The target is the ribosomal processing cysteine protease Prp from Lachnospiraceae.

Target sequence: MISVTITKDRNGIFKQLECDGHAGFDEYGKDIVCSAVSMLVINTINSIEEIAGCDMNLSQNPDDGYILMSLKDGNSEDSVRDASLFADSLILGLKGVIKEYGKKYVSLVIKEV

Starting binder sequence: DRDEESRAIFKELIRTMVDLIIKRADEDVLIAFFENMVKFLKENGLDKMAEAFEEAFEEILEARNQ

Backbone model:
């Protein structure tokens, strides 16, 4: 199971993505769905950095399969808007999986700060 | 089997994610997202997932053009 926490401000602007369970990503092919979700989380982070052009803090603990990414201050409005789009896209997909297949693959929490 | 169920779940994730991006993103952002996703999946040996992504993306593009 992958646990995903996404943090937004009061205006719905994306601030932070936390993912726990990334270790299942490392070749234990018994849970292909968890691996696919992990790949999509990583691709979302990559898209925020490479396509939206956001500066970020990224912290990983490979032993625990833990990822924490937070946007730095000073990103342009266009970059933050694109980052929020990528985050919202991931949220919508994860909610769809939870609705269709139950909570056995994904735990999703959305926080407001 | 397992591969087919996992592919179906992955396609559902992709459809939902891409549908939002197609509606809100500028064309340049959309093209970059598509190209980067395919490249990322293939570089990690996930060719079946890349095929599922391409199929979902093409279906959504056809629906958008109607």
């Amino acid at each position: 199971m992958i646990s995903v926490t996404i943090t937004k401000d009061r205006n719905g602007i994306f601030k932070q993505l936390e993912c726990d369970g990334h270790a299942g990503f490392d070749e234990y092919g018994k849970d292909i769905v968890c691996s696919a979700v992990s790949m999509l989380v990583i691709n979302t982070i990559n898209s925020i950095e490479e396509i939206a052009g956001c500066d970020m803090n990224l912290s990983q603990n490979p032993d625990d399969g833990y990822i924490l990414m937070s946007l730095k201050d000073g990103n342009s409005e266009d970059s933050v808007r694109d980052a929020s789009l990528f985050a919202d896209s991931l949220i919508l997909g994860l909610k769809g999986v939870i609705k269709e297949y139950g909570k056995k693959y994904v735990s999703l929490v959305i926080k407001e700060v | 089997d397992r591969d087919e169920e996992s592919r179906a779940i992955f396609k559902e994730l992709i459809r939902t994610m891409v549908d939002l991006i197609i509606k809100r993103a500028d064309e340049d952002v959309l093209i970059a997202f598509f190209e980067n996703m395919v490249k990322f999946l293939k570089e990690n040996g996930l060719d079946k997932m890349a095929e599922a992504f391409e199929e979902a993306f093409e279906e959504i593009l056809e629906a958008r053009n109607q």

All structures here are models, and computation, not experiment, decided whether each change strengthens, weakens or maintains binding.

What does R2P+F40L do to the starting binder? It is predicted to improve binding. The starting design cannot be placed reliably on the target, whereas this mutant settles with Leu40, in its second helix, against target Met39, Ile42 and Asn43. Pro2, in a loop, makes no lasting contact. Flexible leucine may fit better than a rigid ring, though the swaps are not tested apart. This mutant becomes the baseline, the design on which further swaps are made.

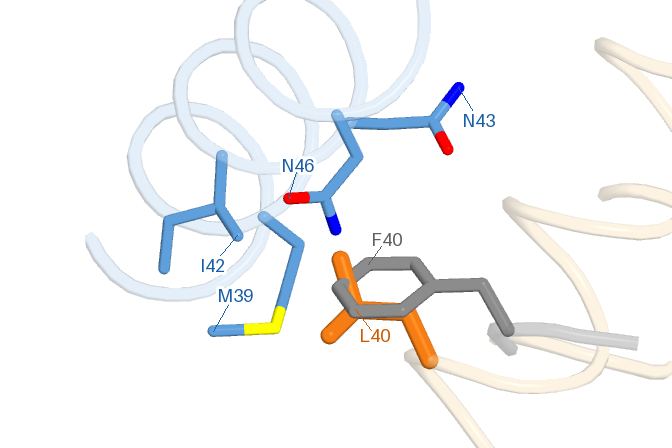
F40L beside target Met39, Ile42, Asn43 and Asn46, with the old side chain gray, the new one orange and target residues blue. Here and below, any dashes link polar atoms that lie close in one sampled model; the text counts only contacts that most of the models share.

How does V29T+M49I compare? It is predicted to be neutral, so the baseline stays. In the binder's second helix, the more polar Thr29 keeps valine's contact with target Phe86 but loses Ile51. In the third, Ile49 still reaches target Ile32 but not Ala36. Binder Arg24 gains a salt bridge to target Asp88, which may offset these losses.

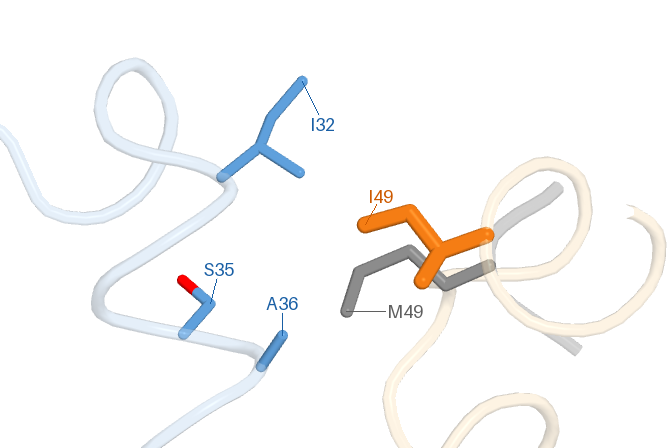
M49I with target Ile32, Ser35 and Ala36.

What about D19T, in the first helix? Affinity is expected to stay about the same, and the swap is not kept. Neither aspartate nor threonine touches the target consistently, which probably explains why removing the charge matters so little.

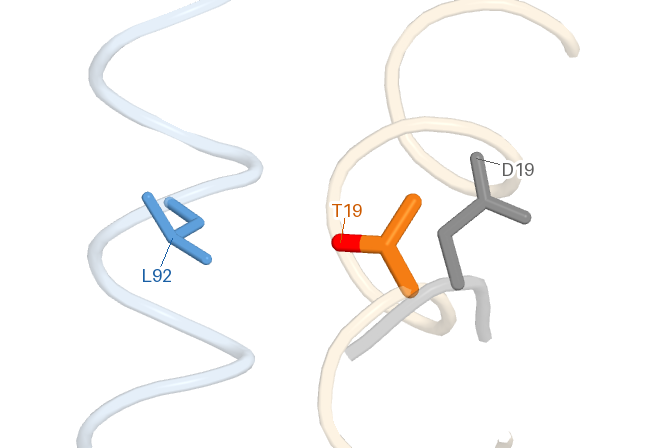
D19T with target Leu92.

What happens with I21D? It is expected to reduce affinity sharply. Binder Ile21, in the first helix, rests against target Phe86 and Ser89, and with aspartate the model no longer finds a dependable binding position. Burying a carboxylate beside an aromatic ring would cost it its water with little in return. Ile21 stays.

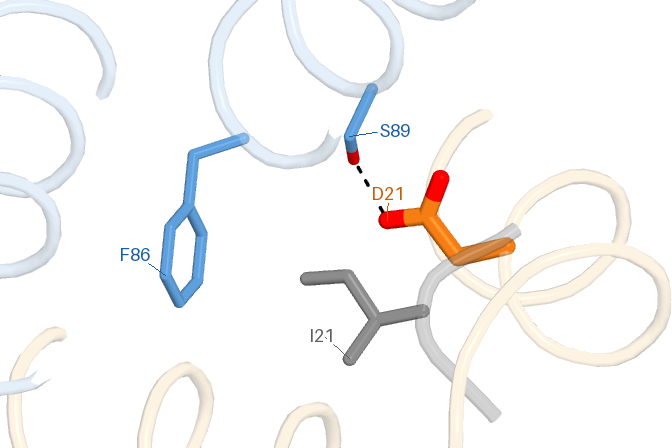
I21D with target Phe86 and Ser89.

How does F10N+L13I fare? It is predicted to be strongly deleterious and is dropped. In the baseline's first helix, Phe10 touches target Ala36, while Leu13 meets target Leu40, Gly93, Leu94 and Val97. The mutant's placement is uncertain. Trading a large ring for a small polar amide plausibly weakens this hydrophobic contact, but the altered branching at position 13 could also contribute.

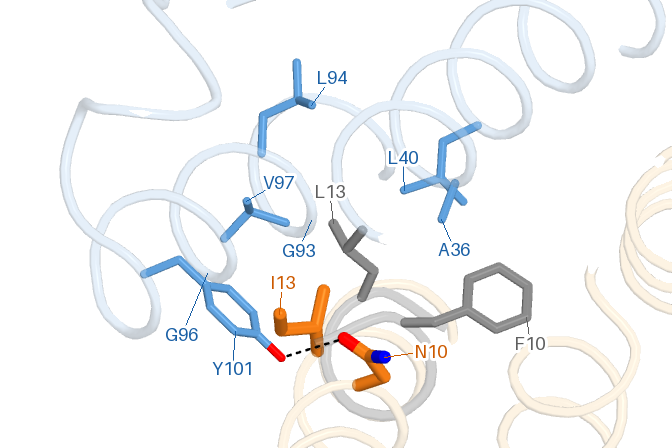
L13I and F10N with target Ala36, Leu40, Gly93, Leu94, Gly96, Val97 and Tyr101.

What follows from N36A+N44L, both in the second helix? The pair is expected to hurt badly, and both asparagines stay. Binder Asn36 only grazes target Asn43, Glu50 and Ile51, and binder Asn44 lies against target Met39. Without them, no reliable complex emerges. The amides may suit partly exposed positions, but such modest contacts do not readily explain so large a loss.

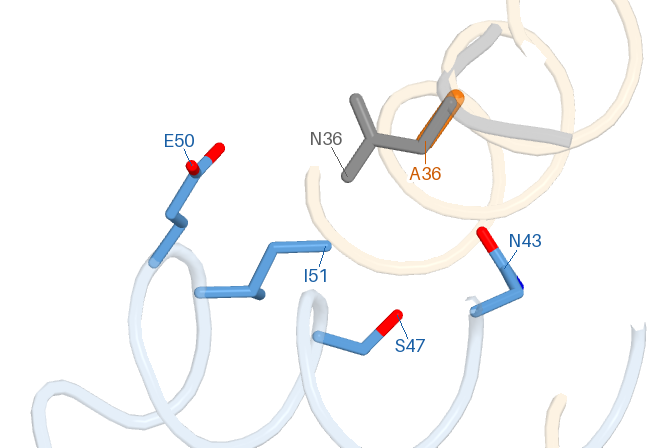
N36A with target Asn43, Ser47, Glu50 and Ile51.

And I9A+L20I, in the first helix? This mutant is predicted to impair binding and is set aside. Binder Ile9 contacts target Val33, Val97, Tyr101 and Tyr105, while Leu20 lies along target Leu85, Asp88, Ser89 and Leu92. After the swaps, the binder's position is in doubt. Alanine offers less nonpolar surface, and isoleucine moves its bulk toward the backbone, so either could loosen the fit.

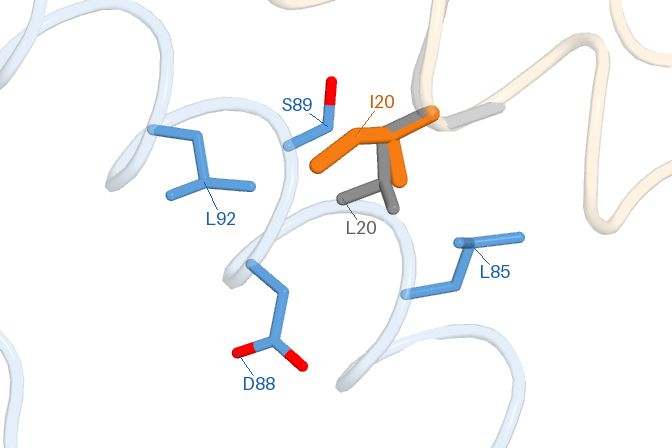
L20I with target Leu85, Asp88, Ser89 and Leu92.

What does L40A do? It is expected to reduce affinity greatly, so leucine remains. Binder Leu40 covers target Met39, Ile42 and Asn43, and the alanine mutant has no well-defined docking position. A methyl group probably cannot fill that space. Since the phenylalanine-bearing starting design also lacks a clear placement, a medium-sized aliphatic side chain seems to suit this site.

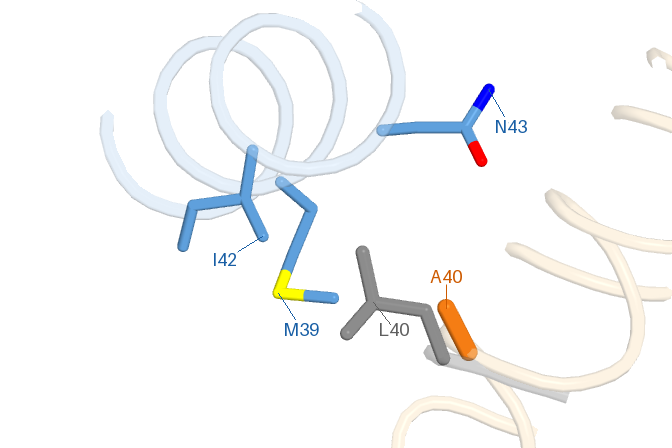
L40A with target Met39, Ile42 and Asn43.

What is the effect of F34A+M49L? It is predicted to improve binding substantially and becomes the baseline. Binder position 34, in the second helix, has no persistent target contact before or after, and Leu49 touches target Ile32 and Ala36 just as methionine does. Elsewhere, binder Ile14 gains contact with target Leu40, and binder Leu46 with target Ser35. The binder's helices may settle differently, but the contacts neither explain the size of the gain nor single out a swap.

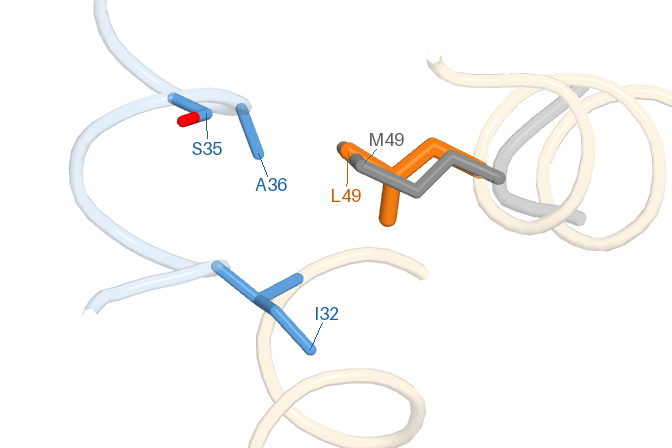
M49L with target Ile32, Ser35 and Ala36.

How does I14F+L46Y turn out? It is predicted to be highly deleterious and is not adopted. Binder Ile14, in the first helix, touches target Leu40, and the loop residue Leu46 sits against target Ser35 and Met39. With aromatic rings at both positions, the model cannot seat the binder with confidence. One or both rings may be too bulky.

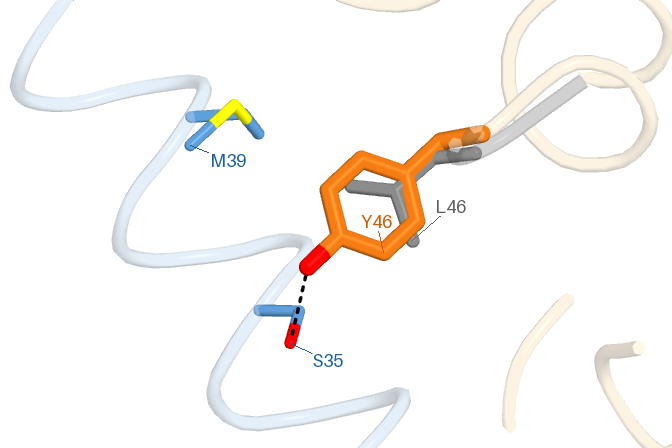
L46Y with target Ser35 and Met39.

What comes of I9G+L13F? It is expected to hurt severely, leaving the baseline in place. Binder Ile9 and Leu13 both bear on the surface around target Val97, and the mutant lacks a trustworthy bound arrangement. Glycine removes a side chain and tends to destabilize helices, while phenylalanine may crowd the target helix at Gly93. Either could be responsible.

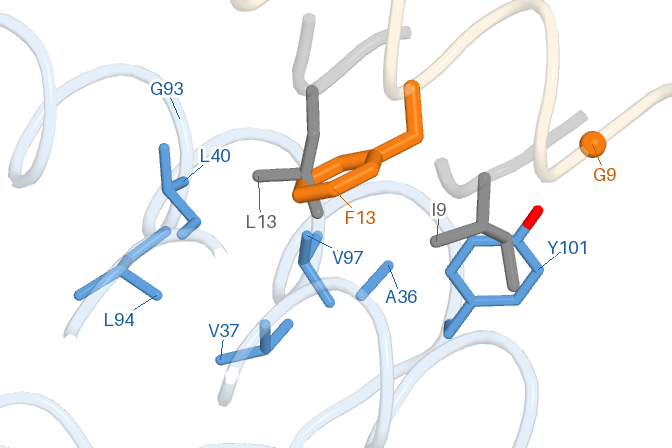
L13F and I9G with target Ala36, Val37, Leu40, Gly93, Leu94, Val97 and Tyr101.

Where does L13A+L49I leave the design? It is predicted to be neutral and is not carried forward. Binder Ala13 retains only target Gly93, giving up Leu40, Leu94 and Val97, while Ile49 keeps leucine's contacts with target Ile32 and Ala36. Binder Ser6 gains a hydrogen bond to target Tyr101, and Ile9 shifts toward target Glu100. A small residue at 13 may let the first helix resettle and make up for what it loses.

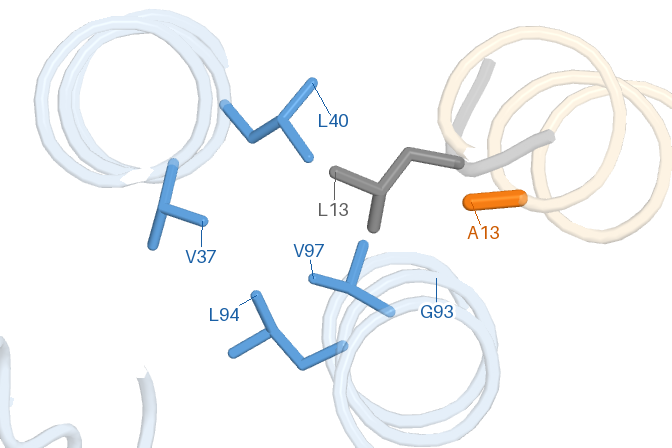
L13A with target Val37, Leu40, Gly93, Leu94 and Val97.

What does M37L change? Binding is expected to be essentially unchanged, and the baseline stands. In the second helix, binder Leu37 loses methionine's contact with target Met39 but still meets Leu40 and Asn43, and the backbone hydrogen bond to Asn43 persists. Either hydrophobic side chain seems adequate.

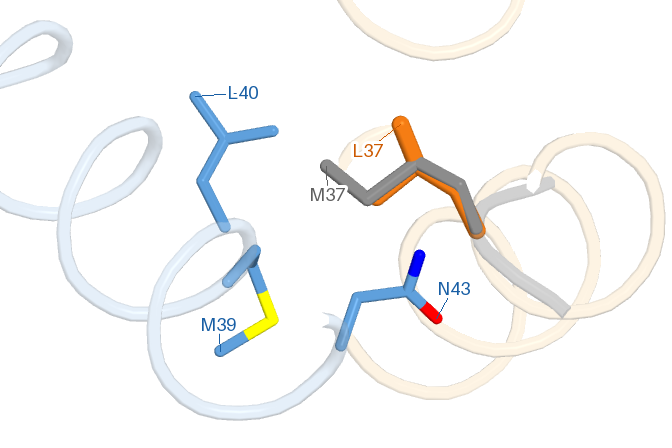
M37L with target Met39, Leu40 and Asn43.

What about I9L? It is predicted to impair binding markedly, so isoleucine stays. Binder Leu9 keeps target Tyr101 but loses Val33, Val97 and Tyr105. Binder Glu5 also loses its hydrogen bond to target Tyr105, and Phe10 and Ile14 part from target Leu40. The two side chains are isomers, so shape, more than hydrophobicity, appears to matter here.

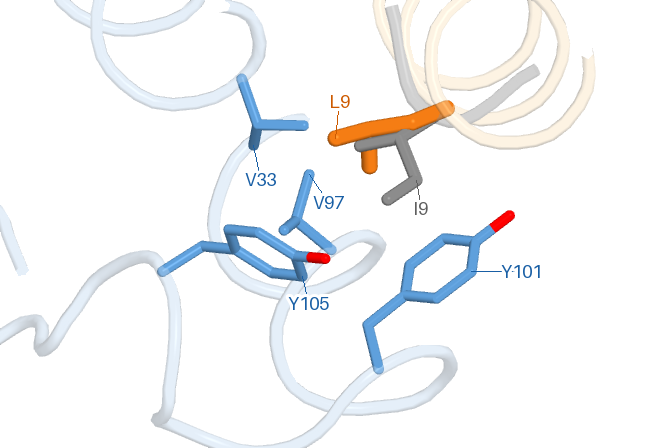
I9L with target Val33, Val97, Tyr101 and Tyr105.

How does E12K+M37L perform? It is expected to enhance affinity and becomes the baseline. Binder Glu12, in the first helix, has no stable partner, but Lys12 reaches target Gly96 and forms a salt bridge with Glu100. Leu37 makes the same contacts as before, when it was neutral alone. The gain therefore probably comes from placing a positive charge near the target's glutamate.

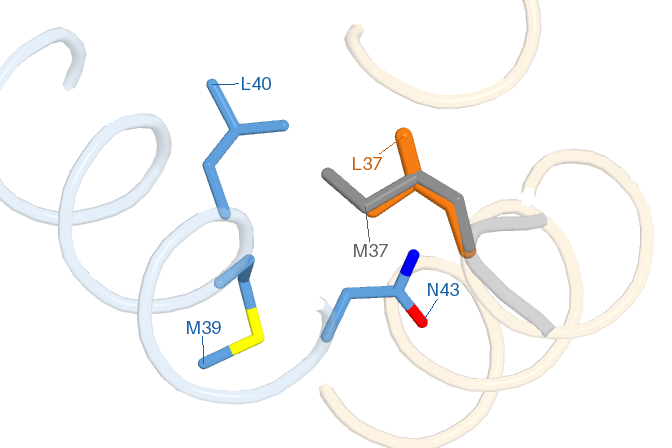
M37L with target Met39, Leu40 and Asn43.

What happens with M17E? It is expected to hurt and is discarded. Binder Met17, in the first helix, lies against target Leu40, Ser89 and Leu90. Glutamate keeps the last two but loses Leu40. Its charged tip is likely a poor substitute for methionine's nonpolar end among these leucines.

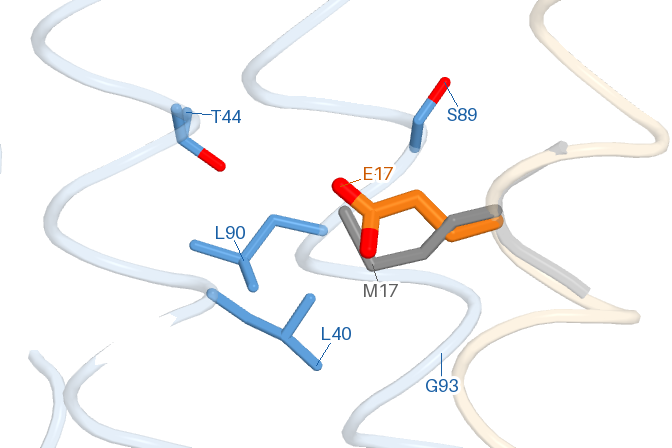
M17E with target Leu40, Thr44, Ser89, Leu90 and Gly93.

What does L13V bring? It is predicted to be beneficial and becomes the baseline. Binder Val13 keeps target Gly93 and Val97 while releasing Leu40 and Leu94. The start of the helix rearranges: binder Asp3 meets target Ile32, Ser6 hydrogen-bonds to target Tyr101, and Ile9 trades target Val33 and Val97 for Glu100, though Glu5 loses its bond to target Tyr105. Valine may be small enough to permit a shift like that seen with alanine while still reaching Val97.

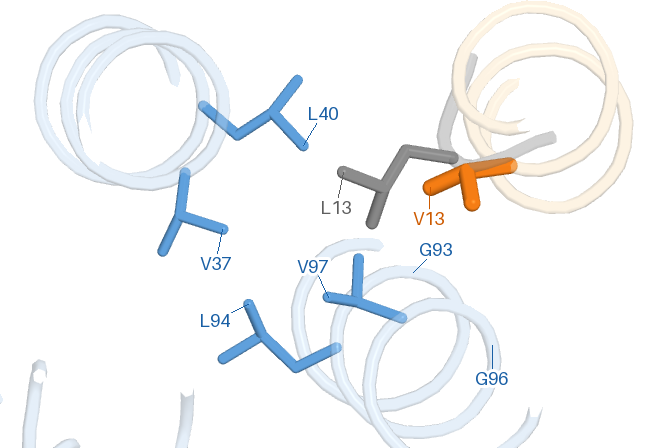
L13V with target Val37, Leu40, Gly93, Leu94, Gly96 and Val97.

How does R24H+A25K compare? It is expected to reduce affinity considerably and is not kept. At the end of the first helix, binder His24 still touches target Leu85 but loses arginine's salt bridge to Asp88. In the adjoining loop, Ala25 merely brushes target Leu85, whereas Lys25 contacts it and pairs with target Asp82. Farther off, the bond from binder Ser6 to target Tyr101 disappears. Shorter, mostly uncharged histidine is a plausible cause, but the swaps are not separated.

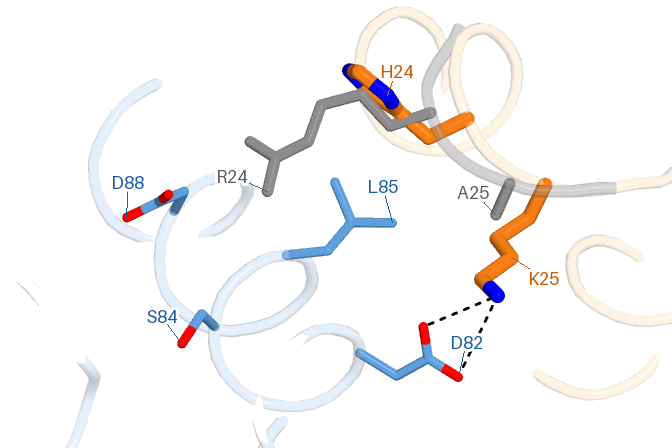
R24H and A25K with target Asp82, Ser84, Leu85 and Asp88.

What results from I9L+E35R? It is predicted to impair binding, and the baseline is retained. Binder Leu9 touches target Glu100 and Tyr101 as isoleucine does, but neighboring Phe10 loses target Tyr101. Position 35, in the second helix, stays clear of sustained contact with either charge. The earlier I9L result points to leucine, although Arg35 may contribute.

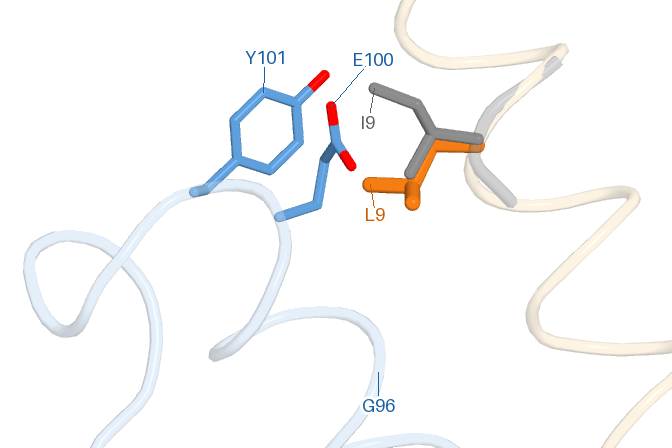
I9L with target Gly96, Glu100 and Tyr101.

The best design overall carries R2P+E12K+L13V+F34A+M37L+F40L+M49L. It is predicted to bind far better than the start, with a confidently modelled interface.

Final binder sequence: DPDEESRAIFKKVIRTMVDLIIKRADEDVLIAFAENLVKLLKENGLDKLAEAFEEAFEEILEARNQ

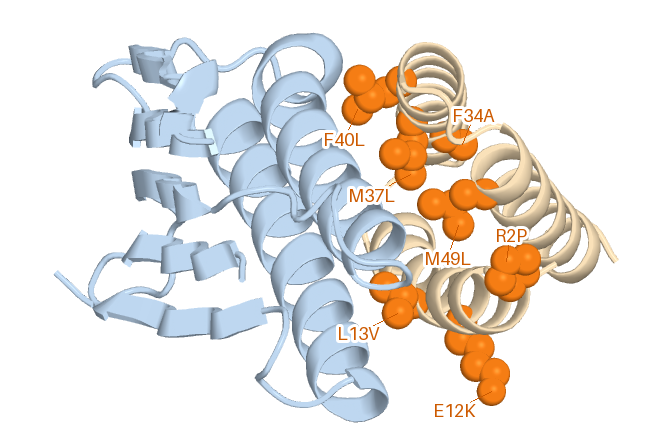
The final complex, with the target pale blue, the binder pale orange and side chains that differ from the start as orange spheres.

Against this target, the predictions favor a helical binder with closely fitted hydrophobic side chains. In the first helix, that means isoleucine at 9 against target Tyr101, phenylalanine at 10 among target Val33, Ala36, Val37 and Leu40, and compact valine at 13 over target Gly93 and Val97. Nonpolar Met17, Leu20 and Ile21 continue the surface toward target Leu90, Leu92 and Phe86. In the second helix, position 40 favors leucine against target Met39 and Ile42, while 37 accepts leucine or methionine. Ala34 with Leu49 is favored as a pair.

Polar partners appear useful around this core: binder Lys12 for target Glu100, Arg24 for target Asp88, Ser6 for target Tyr101 and Asn36 for target Glu50, though the evidence is clearest for Lys12. The predictions argue against acidic residues at binder positions 17 and 21, alanine at 40 and leucine at 9. On the weaker evidence of paired swaps, they also disfavor shrinking 9 or 10, putting aromatic rings at 13, 14 or 46, and replacing Arg24, Asn36 or Asn44.